# Fitting a Minibinder to a Charged Deaminase Surface

A surface rich in lysine, arginine and glutamate is already well served by water. To occupy it, a binder must repay the cost of displacing that water with paired charges, hydrogen bonds and close nonpolar contact. The site considered here, on a CMP/dCMP-type deaminase domain-containing protein from the DPANN group, poses this problem.

Target sequence: MKHPNEKIMRELIAYTLKKSDGQRTGCFIVKGDKIISKAISTVEEYKDPTAHGEMNAVRKICRKQKNYHLKNCWIYSTQIPCPMCTSLIVWAEAKGIVWGWDGRHTWGKLNIDPKVILKTAKKKIEIFGNFLENDCLKIKGYTKK

Starting binder sequence: SANAYMRETLDAYVARGIITEAMRLGVARLFYDPDDPDAFVGLSPDDERRVRRLLPEMKRLVAAVRAAQ

This is the structural model for those sequences.
Amino acid sequence: MKHPNEKIMRELIAYTLKKSDGQRTGCFIVKGDKIISKAISTVEEYKDPTAHGEMNAVRKICRKQKNYHLKNCWIYSTQIPCPMCTSLIVWAEAKGIVWGWDGRHTWGKLNIDPKVILKTAKKKIEIFGNFLENDCLKIKGYTKK
Amino acid sequence: SANAYMRETLDAYVARGIITEAMRLGVARLFYDPDDPDAFVGLSPDDERRVRRLLPEMKRLVAAVRAAQ
């Protein structure tokens, strides 16, 4: 499968819309041609400041496969990953990330460009941003700056 | 929102001692991810059964609130 992949991002946007009652981040993890994990953010519901869509997706698949590495996996997110989730991607050794909407103006803190963190990784992690960003604007609360 | 109503209801159940925080979290995890491998972490078998019974009640609550708009 070639990355960035429009079909995967469109499916992620649809998944996120279907599951959202407000502004949420959706995340898919892809290995080969298969979506192996799907999640949305649940910070308030889990009472957990780490329960971002990326974190939920990674934790779920690592628990299921009993392995904490995501080698040869691509991570798709409806939003630019925050510094916490970008660091998670480094620790998991993912091959790449594709993100849609630049929501950094909504973070209120820790506004660090993912490329700053990703360039500290020993192996290059591919990053493609603003991917289908206009389609991501269908998600409630996703606005242009 | 309808999901906020469920969250508030579950929080009230915890405050009243009807369920534990671990049980509330189990319900929330299964509501948002029926495949969540961590939904029952720290729960006794009895508490797990109670979480499984409470989940459909919360789904009905959310559906009723959505229908009422």
């Amino acid at each position: 499968m070639k990355h960035p992949n429009e079909k995967i991002m469109r499916e992620l946007i649809a998944y996120t819309l279907k599951k959202s009652d407000g502004q949420r981040t959706g995340c898919f993890i892809v290995k080969g041609d298969k979506i192996i994990s799907k999640a949305i953010s649940t910070v308030e519901e889990y009472k957990d400041p780490t329960a971002h869509g990326e974190m939920n997706a990674v934790r779920k698949i690592c628990r299921k496969q009993k392995n904490y590495h995501l080698k040869n996996c691509w991570i798709y997110s409806t939003q630019i990953p925050c510094p916490m989730c970008t660091s998670l991607i480094v620790w998991a050794e993912a091959k790449g990330i594709v993100w849609g909407w630049d929501g950094r103006h909504t973070w209120g803190k820790l506004n660090i460009d993912p490329k700053v963190i990703l360039k500290t990784a020993k192996k290059k992690i591919e990053i493609f941003g603003n991917f289908l960003e206009n389609d991501c604007l269908k998600i409630k609360g996703y606005t242009k700056k | 929102s309808a999901n906020a109503y469920m969250r508030e209801t579950l929080d009230a159940y915890v405050a009243r001692g009807i369920i534990t925080e671990a049980m509330r979290l189990g319900v929330a995890r299964l509501f948002y991810d029926p495949d969540d491998p961590d939904a029952f972490v720290g729960l006794s078998p009895d508490d797990e059964r109670r979480v499984r019974r409470l989940l459909p009640e919360m789904k009905r609550l959310v559906a009723a609130v959505r229908a009422a708009q």

The binder has 69 residues and three helices. Helix 2 lies against target I40, T42, E45, Y46 and K47, and helix 1 adds salt bridges nearby. The N-terminus reaches target D21, while the loop after helix 2 meets target K60 and R63.

All structures and binding outcomes here come from computation, not from measurement. Each variant is made from the baseline, the best design so far, and compared with it. Substitutions are always in the binder, and target residues are labeled as such.

## 1. L25Q/Y32I

Both substitutions fall in helix 2. L25 rests against target Y46, while Y32 covers target I40, T42 and E45 and hydrogen-bonds to that glutamate.

The pair is predicted to impair binding greatly. No reliable bound arrangement emerges. Losing both a nonpolar side chain and a broad ring probably spoils the fit, although their effects cannot be separated here.

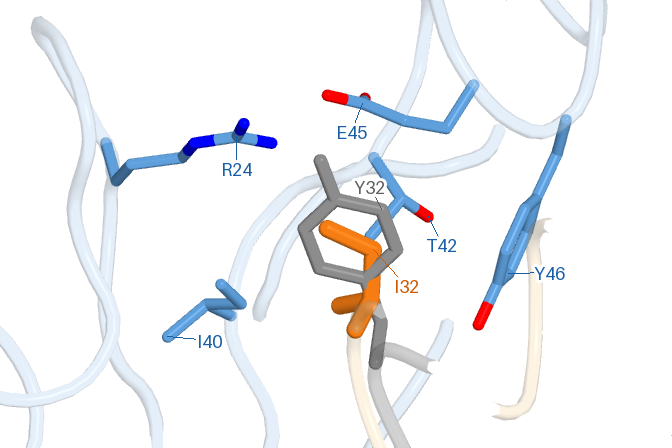
Y32I near target I40, T42 and E45, with the old side chain in gray, the new one in orange and target residues in blue. In every panel, a dashed line is a polar contact in that particular model; the discussion ignores those that don't recur across predictions.

## 2. R50L/R66A

These arginines belong to helix 3, and neither keeps a steady contact with the target.

Computed binding is essentially unchanged, so the starting design remains the baseline. The replacements also form no lasting contacts, which likely explains the indifference.

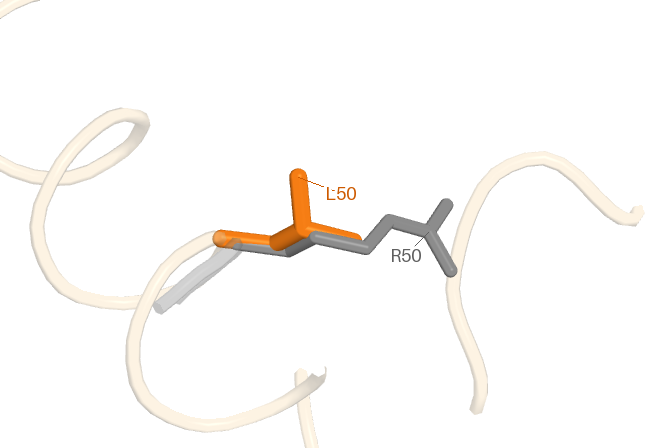
R50L, with no target residue near enough to be drawn.

## 3. S1A/R24W

The N-terminal S1 hydrogen-bonds to target D21. Binder R24, in helix 2, bonds to the backbone of target E45 and lies against target K47 despite their like charges.

This combination is computed to be unfavorable, and the binder's placement becomes uncertain. Lost side-chain hydrogen bonds may outweigh any relief of repulsion, but either substitution could be responsible.

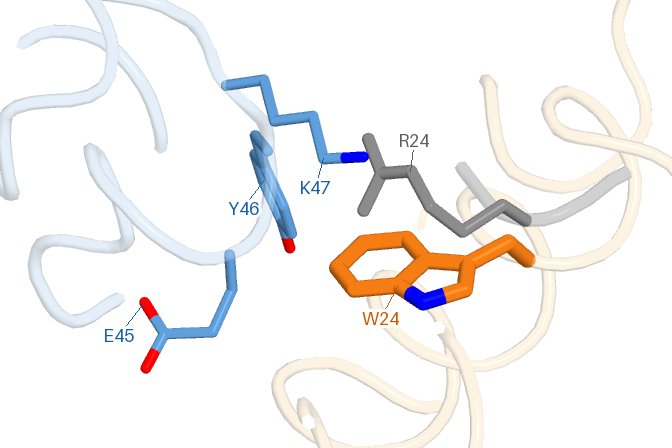
Binder R24W beside target E45, Y46 and K47.

## 4. L25W

L25, the helix 2 neighbor of target Y46, now changes alone.

Tryptophan is predicted to impair binding severely. The complex no longer has a well-defined geometry, which suggests that the indole is too bulky for the space that leucine fills.

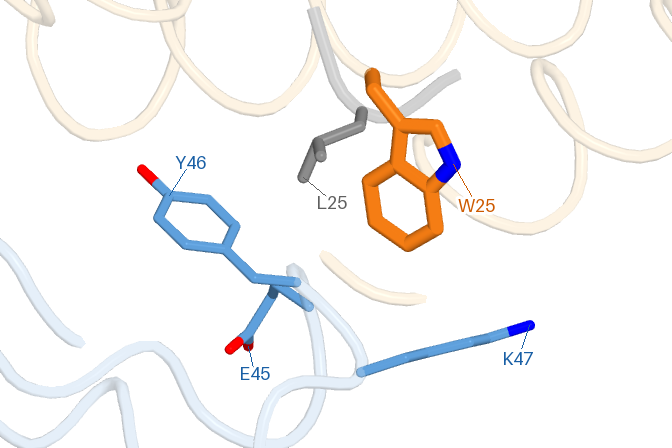
L25W with target E45, Y46 and K47.

## 5. D33W

In the loop after helix 2, D33 touches target K60 and forms a salt bridge with it.

Predicted binding stays about level, and the substitution is not kept. W33 lies along target K60, while binder A2 and N3 gain hydrogen bonds around target K19 and D21. These contacts may offset the missing charge pair.

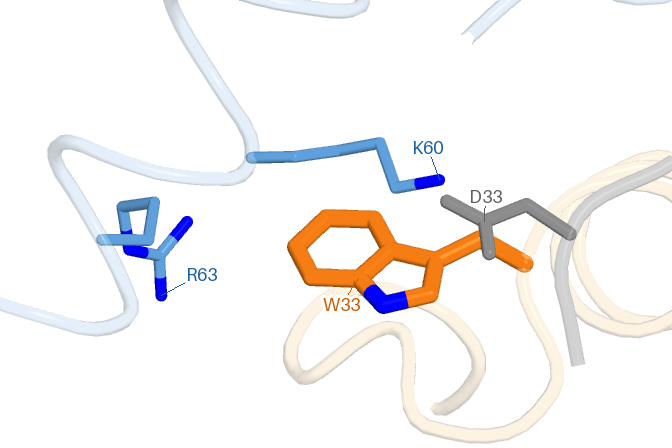
D33W near target K60 and R63.

## 6. R24Q/Y32P

In helix 2, binder R24 contacts target K47 and the backbone of target E45, and Y32 spans target I40, T42 and E45.

Replacing both is computed to be strongly unfavorable, leaving no dependable model of the complex. Proline lacks the ring and cannot donate a helical backbone hydrogen bond, so it is a plausible cause, though R24Q may contribute.

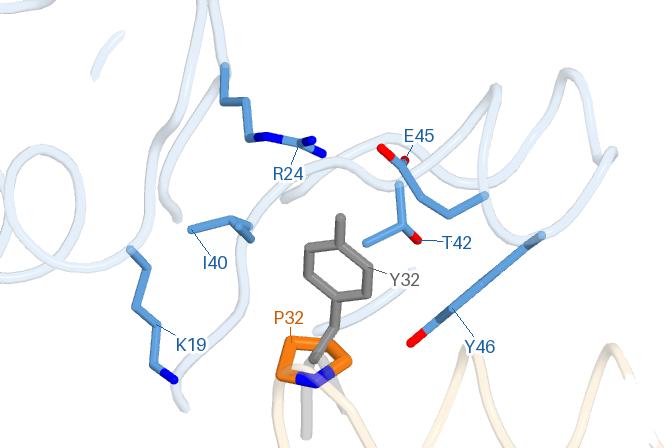
Y32P laid onto the earlier design's pose, near target I40, T42 and E45.

## 7. D35N

The loop residue D35 only grazes target K60 and K64.

The change is predicted to be neutral, and the baseline stands. N35 has no persistent partner. Elsewhere, hydrogen bonds appear from the N3 backbone to target D21 and from Y32 to target R24. The charge at position 35 seems too peripheral to matter.

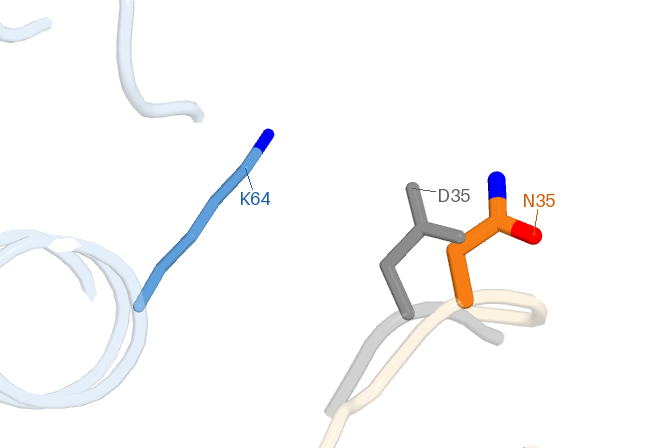
D35N with target K64.

## 8. A28K

A28, in helix 2, sets its methyl group against target Y46.

Lysine is predicted to impair binding sharply, and the binder cannot be placed with confidence. A long, charged side chain may be hard to accommodate and costly to strip of water here.

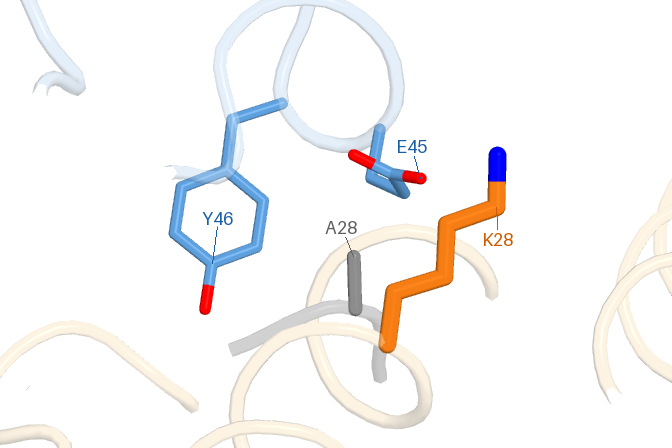
A28K beside target E45 and Y46.

## 9. A28H

The same alanine, in contact with target Y46, becomes histidine.

This substitution is computed to be favorable and enters the baseline. H28 touches target E45 as well as Y46, so its compact ring probably fills space that alanine leaves empty. Hydrogen bonds also appear from the A2 backbone to target D21, from Y32 to target R24, and from R66 to the backbone of target K18.

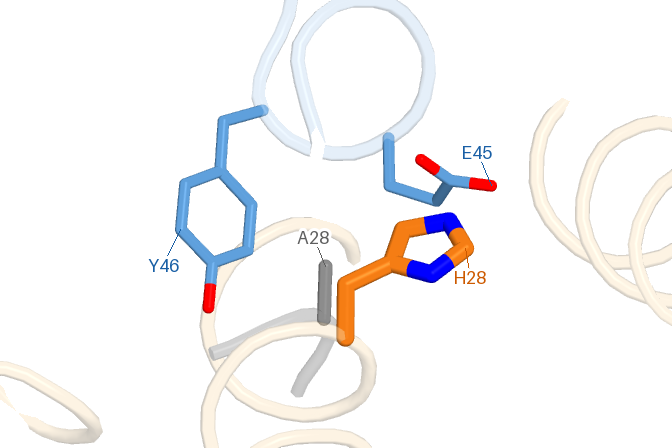
A28H beside target E45 and Y46.

## 10. D38P

The loop residue D38 sits against target R63 in a salt bridge.

Predicted binding hardly moves, and aspartate stays. P38 loses touch with the target, but binder D36 takes over the bridge to target R63, which may compensate. The hydrogen bonds from Y32 to target R24 and from R66 to target K18 disappear without evident cost.

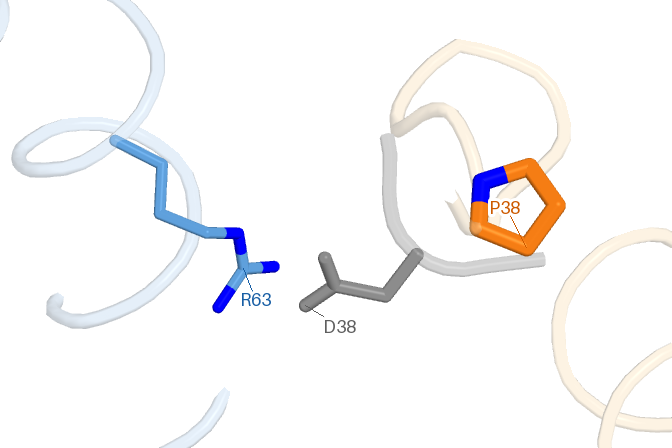
D38P with target R63.

## 11. R66Y

In the current baseline, R66 reaches from helix 3 to hydrogen-bond with the backbone of target K18 and S20.

Tyrosine is predicted to improve binding and is carried forward alongside H28. Y66 leans on target D21 and bonds to its backbone, while N3 settles against target S20 with a hydrogen bond. A closer fit around this target loop is the likely benefit.

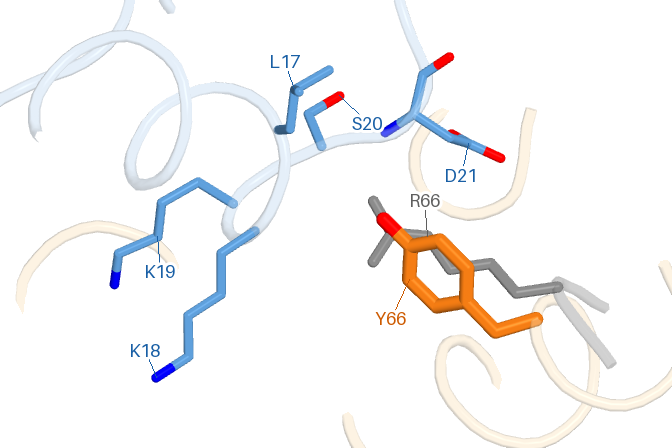
R66Y beside target residues L17 through D21.

## 12. D33N/Q69M

The loop residue D33 pairs with target K60, and the C-terminal Q69 just brushes target D21.

Together, the substitutions are computed to be unfavorable and are dropped. N33 hydrogen-bonds to target Y46 instead, and M69 finds no steady partner. Y32 gains contact with target R24, but E21 loses its salt bridge to target K47. Because D33W is tolerated, removing the charge at position 33 seems an insufficient explanation. The wider rearrangement or Q69M may matter.

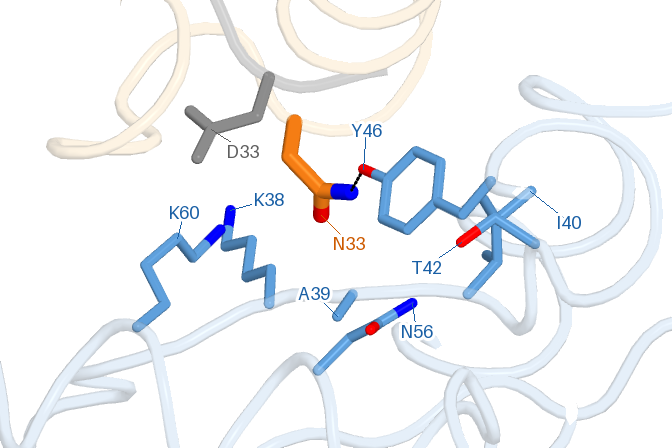
D33N among target residues including Y46, N56 and K60.

## 13. E48R/Y66R

Both positions are in helix 3. E48 has no steady target contact, whereas Y66 touches target D21 and bonds to its backbone.

The pair is predicted to improve binding and becomes the baseline. The restored R66 bonds to the backbone of target L17 and K18 while touching target D21, and N3 gains a bond to the backbone of target K19.

This design differs from variant 9 only by E48R, so the two successive gains point to that substitution. R48 has no lasting contact with the target, however, and direct contacts do not explain its benefit.

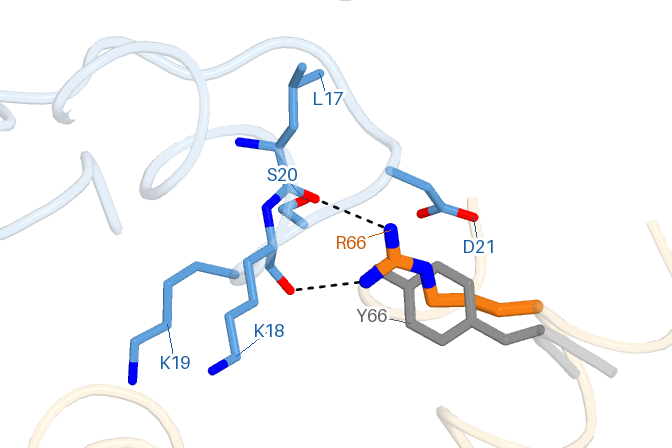
Y66R beside target residues L17 through D21.

## 14. E21Q/R66Q

E21, in helix 2, forms a salt bridge with target K47. R66 engages target L17, K18 and D21.

Neutralizing both is computed to be highly unfavorable, and no convincing bound structure results. Glutamine cannot form a salt bridge and has less reach than arginine, so either change could loosen the interface.

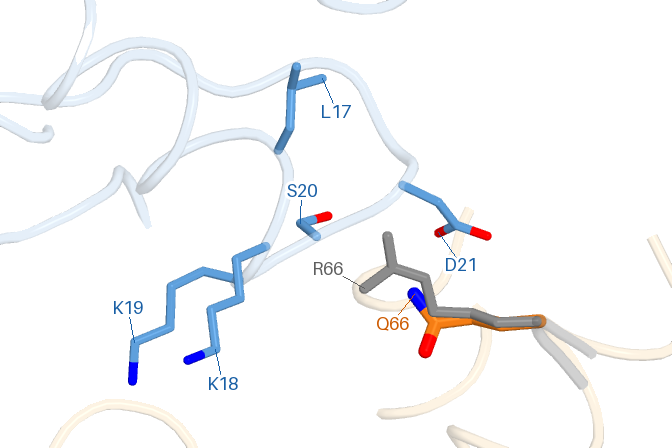
R66Q laid onto the earlier design's pose, near target residues L17 through D21.

## 15. H28Y

The ring of H28, in helix 2, lies against target E45 and Y46.

Tyrosine is predicted to impair binding greatly, so histidine stays. Y28 touches the same residues, but the N-terminus loses hydrogen bonds to target K19 and D21. New contacts, including a salt bridge from D11 to target K47, do not compensate. The larger ring may shift the binder. Taken with A28K, this suggests room for histidine but not for longer side chains.

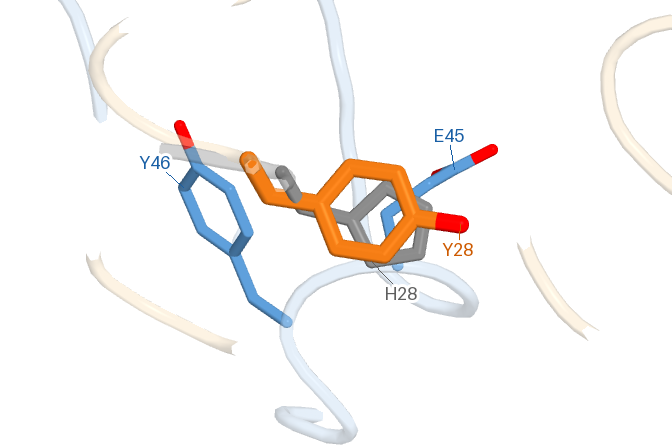
H28Y beside target E45 and Y46.

## 16. A2N/P37Y

Near the N-terminus, the A2 backbone hydrogen-bonds to target D21. The loop residue P37 makes only glancing contact with target R63.

The computed effect is strongly unfavorable. Y37 meets target K64, while N2 scarcely reaches target D21. N3 trades target K19 and S20 for D21, and D11 pairs with target K47. Either the rearranged N-terminus or the loss of proline's rigidity could be the cause.

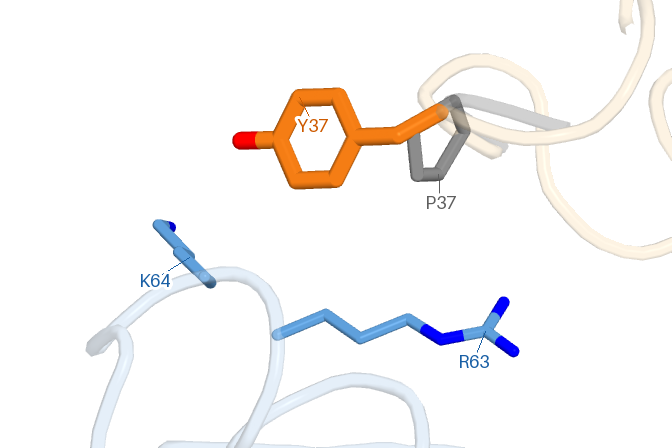
P37Y near target R63 and K64.

## 17. Y32F

Y32, in helix 2, covers target I40, T42 and E45 and hydrogen-bonds to target R24 and E45. Phenylalanine removes only its hydroxyl group.

This substitution is predicted to impair binding severely and is not kept. The ring retains its neighbors, but its hydrogen bonds vanish and the N-terminal contacts rearrange. The hydroxyl therefore appears important, probably chiefly through target E45, since variant 10 tolerates losing the bond to target R24.

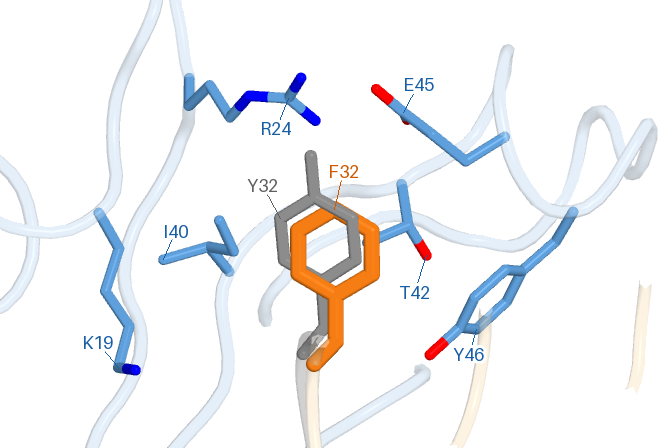
Y32F near target R24, I40, T42 and E45.

## The resulting design

The best design is variant 13, which carries A28H/E48R and is predicted to bind far better than the starting design.

Final sequence: SANAYMRETLDAYVARGIITEAMRLGVHRLFYDPDDPDAFVGLSPDDRRRVRRLLPEMKRLVAAVRAAQ

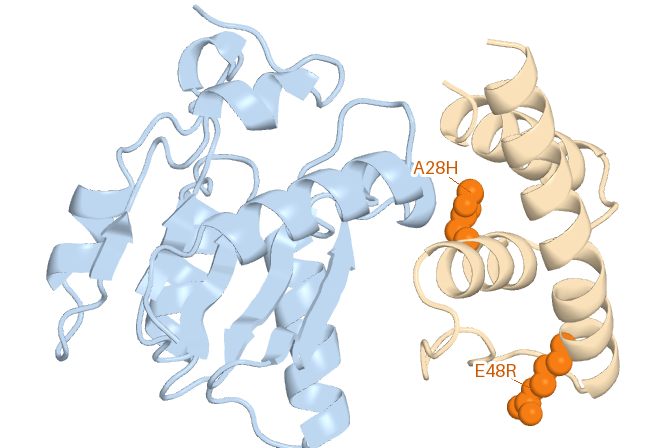
The final complex, with the target in pale blue, the binder in pale orange and side chains that differ from the start as orange spheres.

## What this target wants from a binder

The predictions favor a closely fitted helix 2. Position 25 suits a moderately sized nonpolar residue, leucine, against target Y46. Position 28 suits the compact histidine ring against target E45 and Y46. Position 32 calls for tyrosine, with a ring to cover target I40 and T42 and a hydroxyl to meet target E45.

Around this core, the favored design pairs R7 with target E45 and E21 with target K47, and binder R24 bonds to the target backbone. Its N-terminus and R66 hydrogen-bond along target L17 through D21, where Y66 also serves. The individual worth of these outer contacts is less certain. Arginine is favored at position 48 for reasons the contacts do not reveal.

The acidic loop tolerates some single substitutions at positions 33, 35 and 38, without predicted gain. The clearest changes to avoid are a bulky ring at position 25, lysine or tyrosine at position 28, and any loss of the hydroxyl at position 32.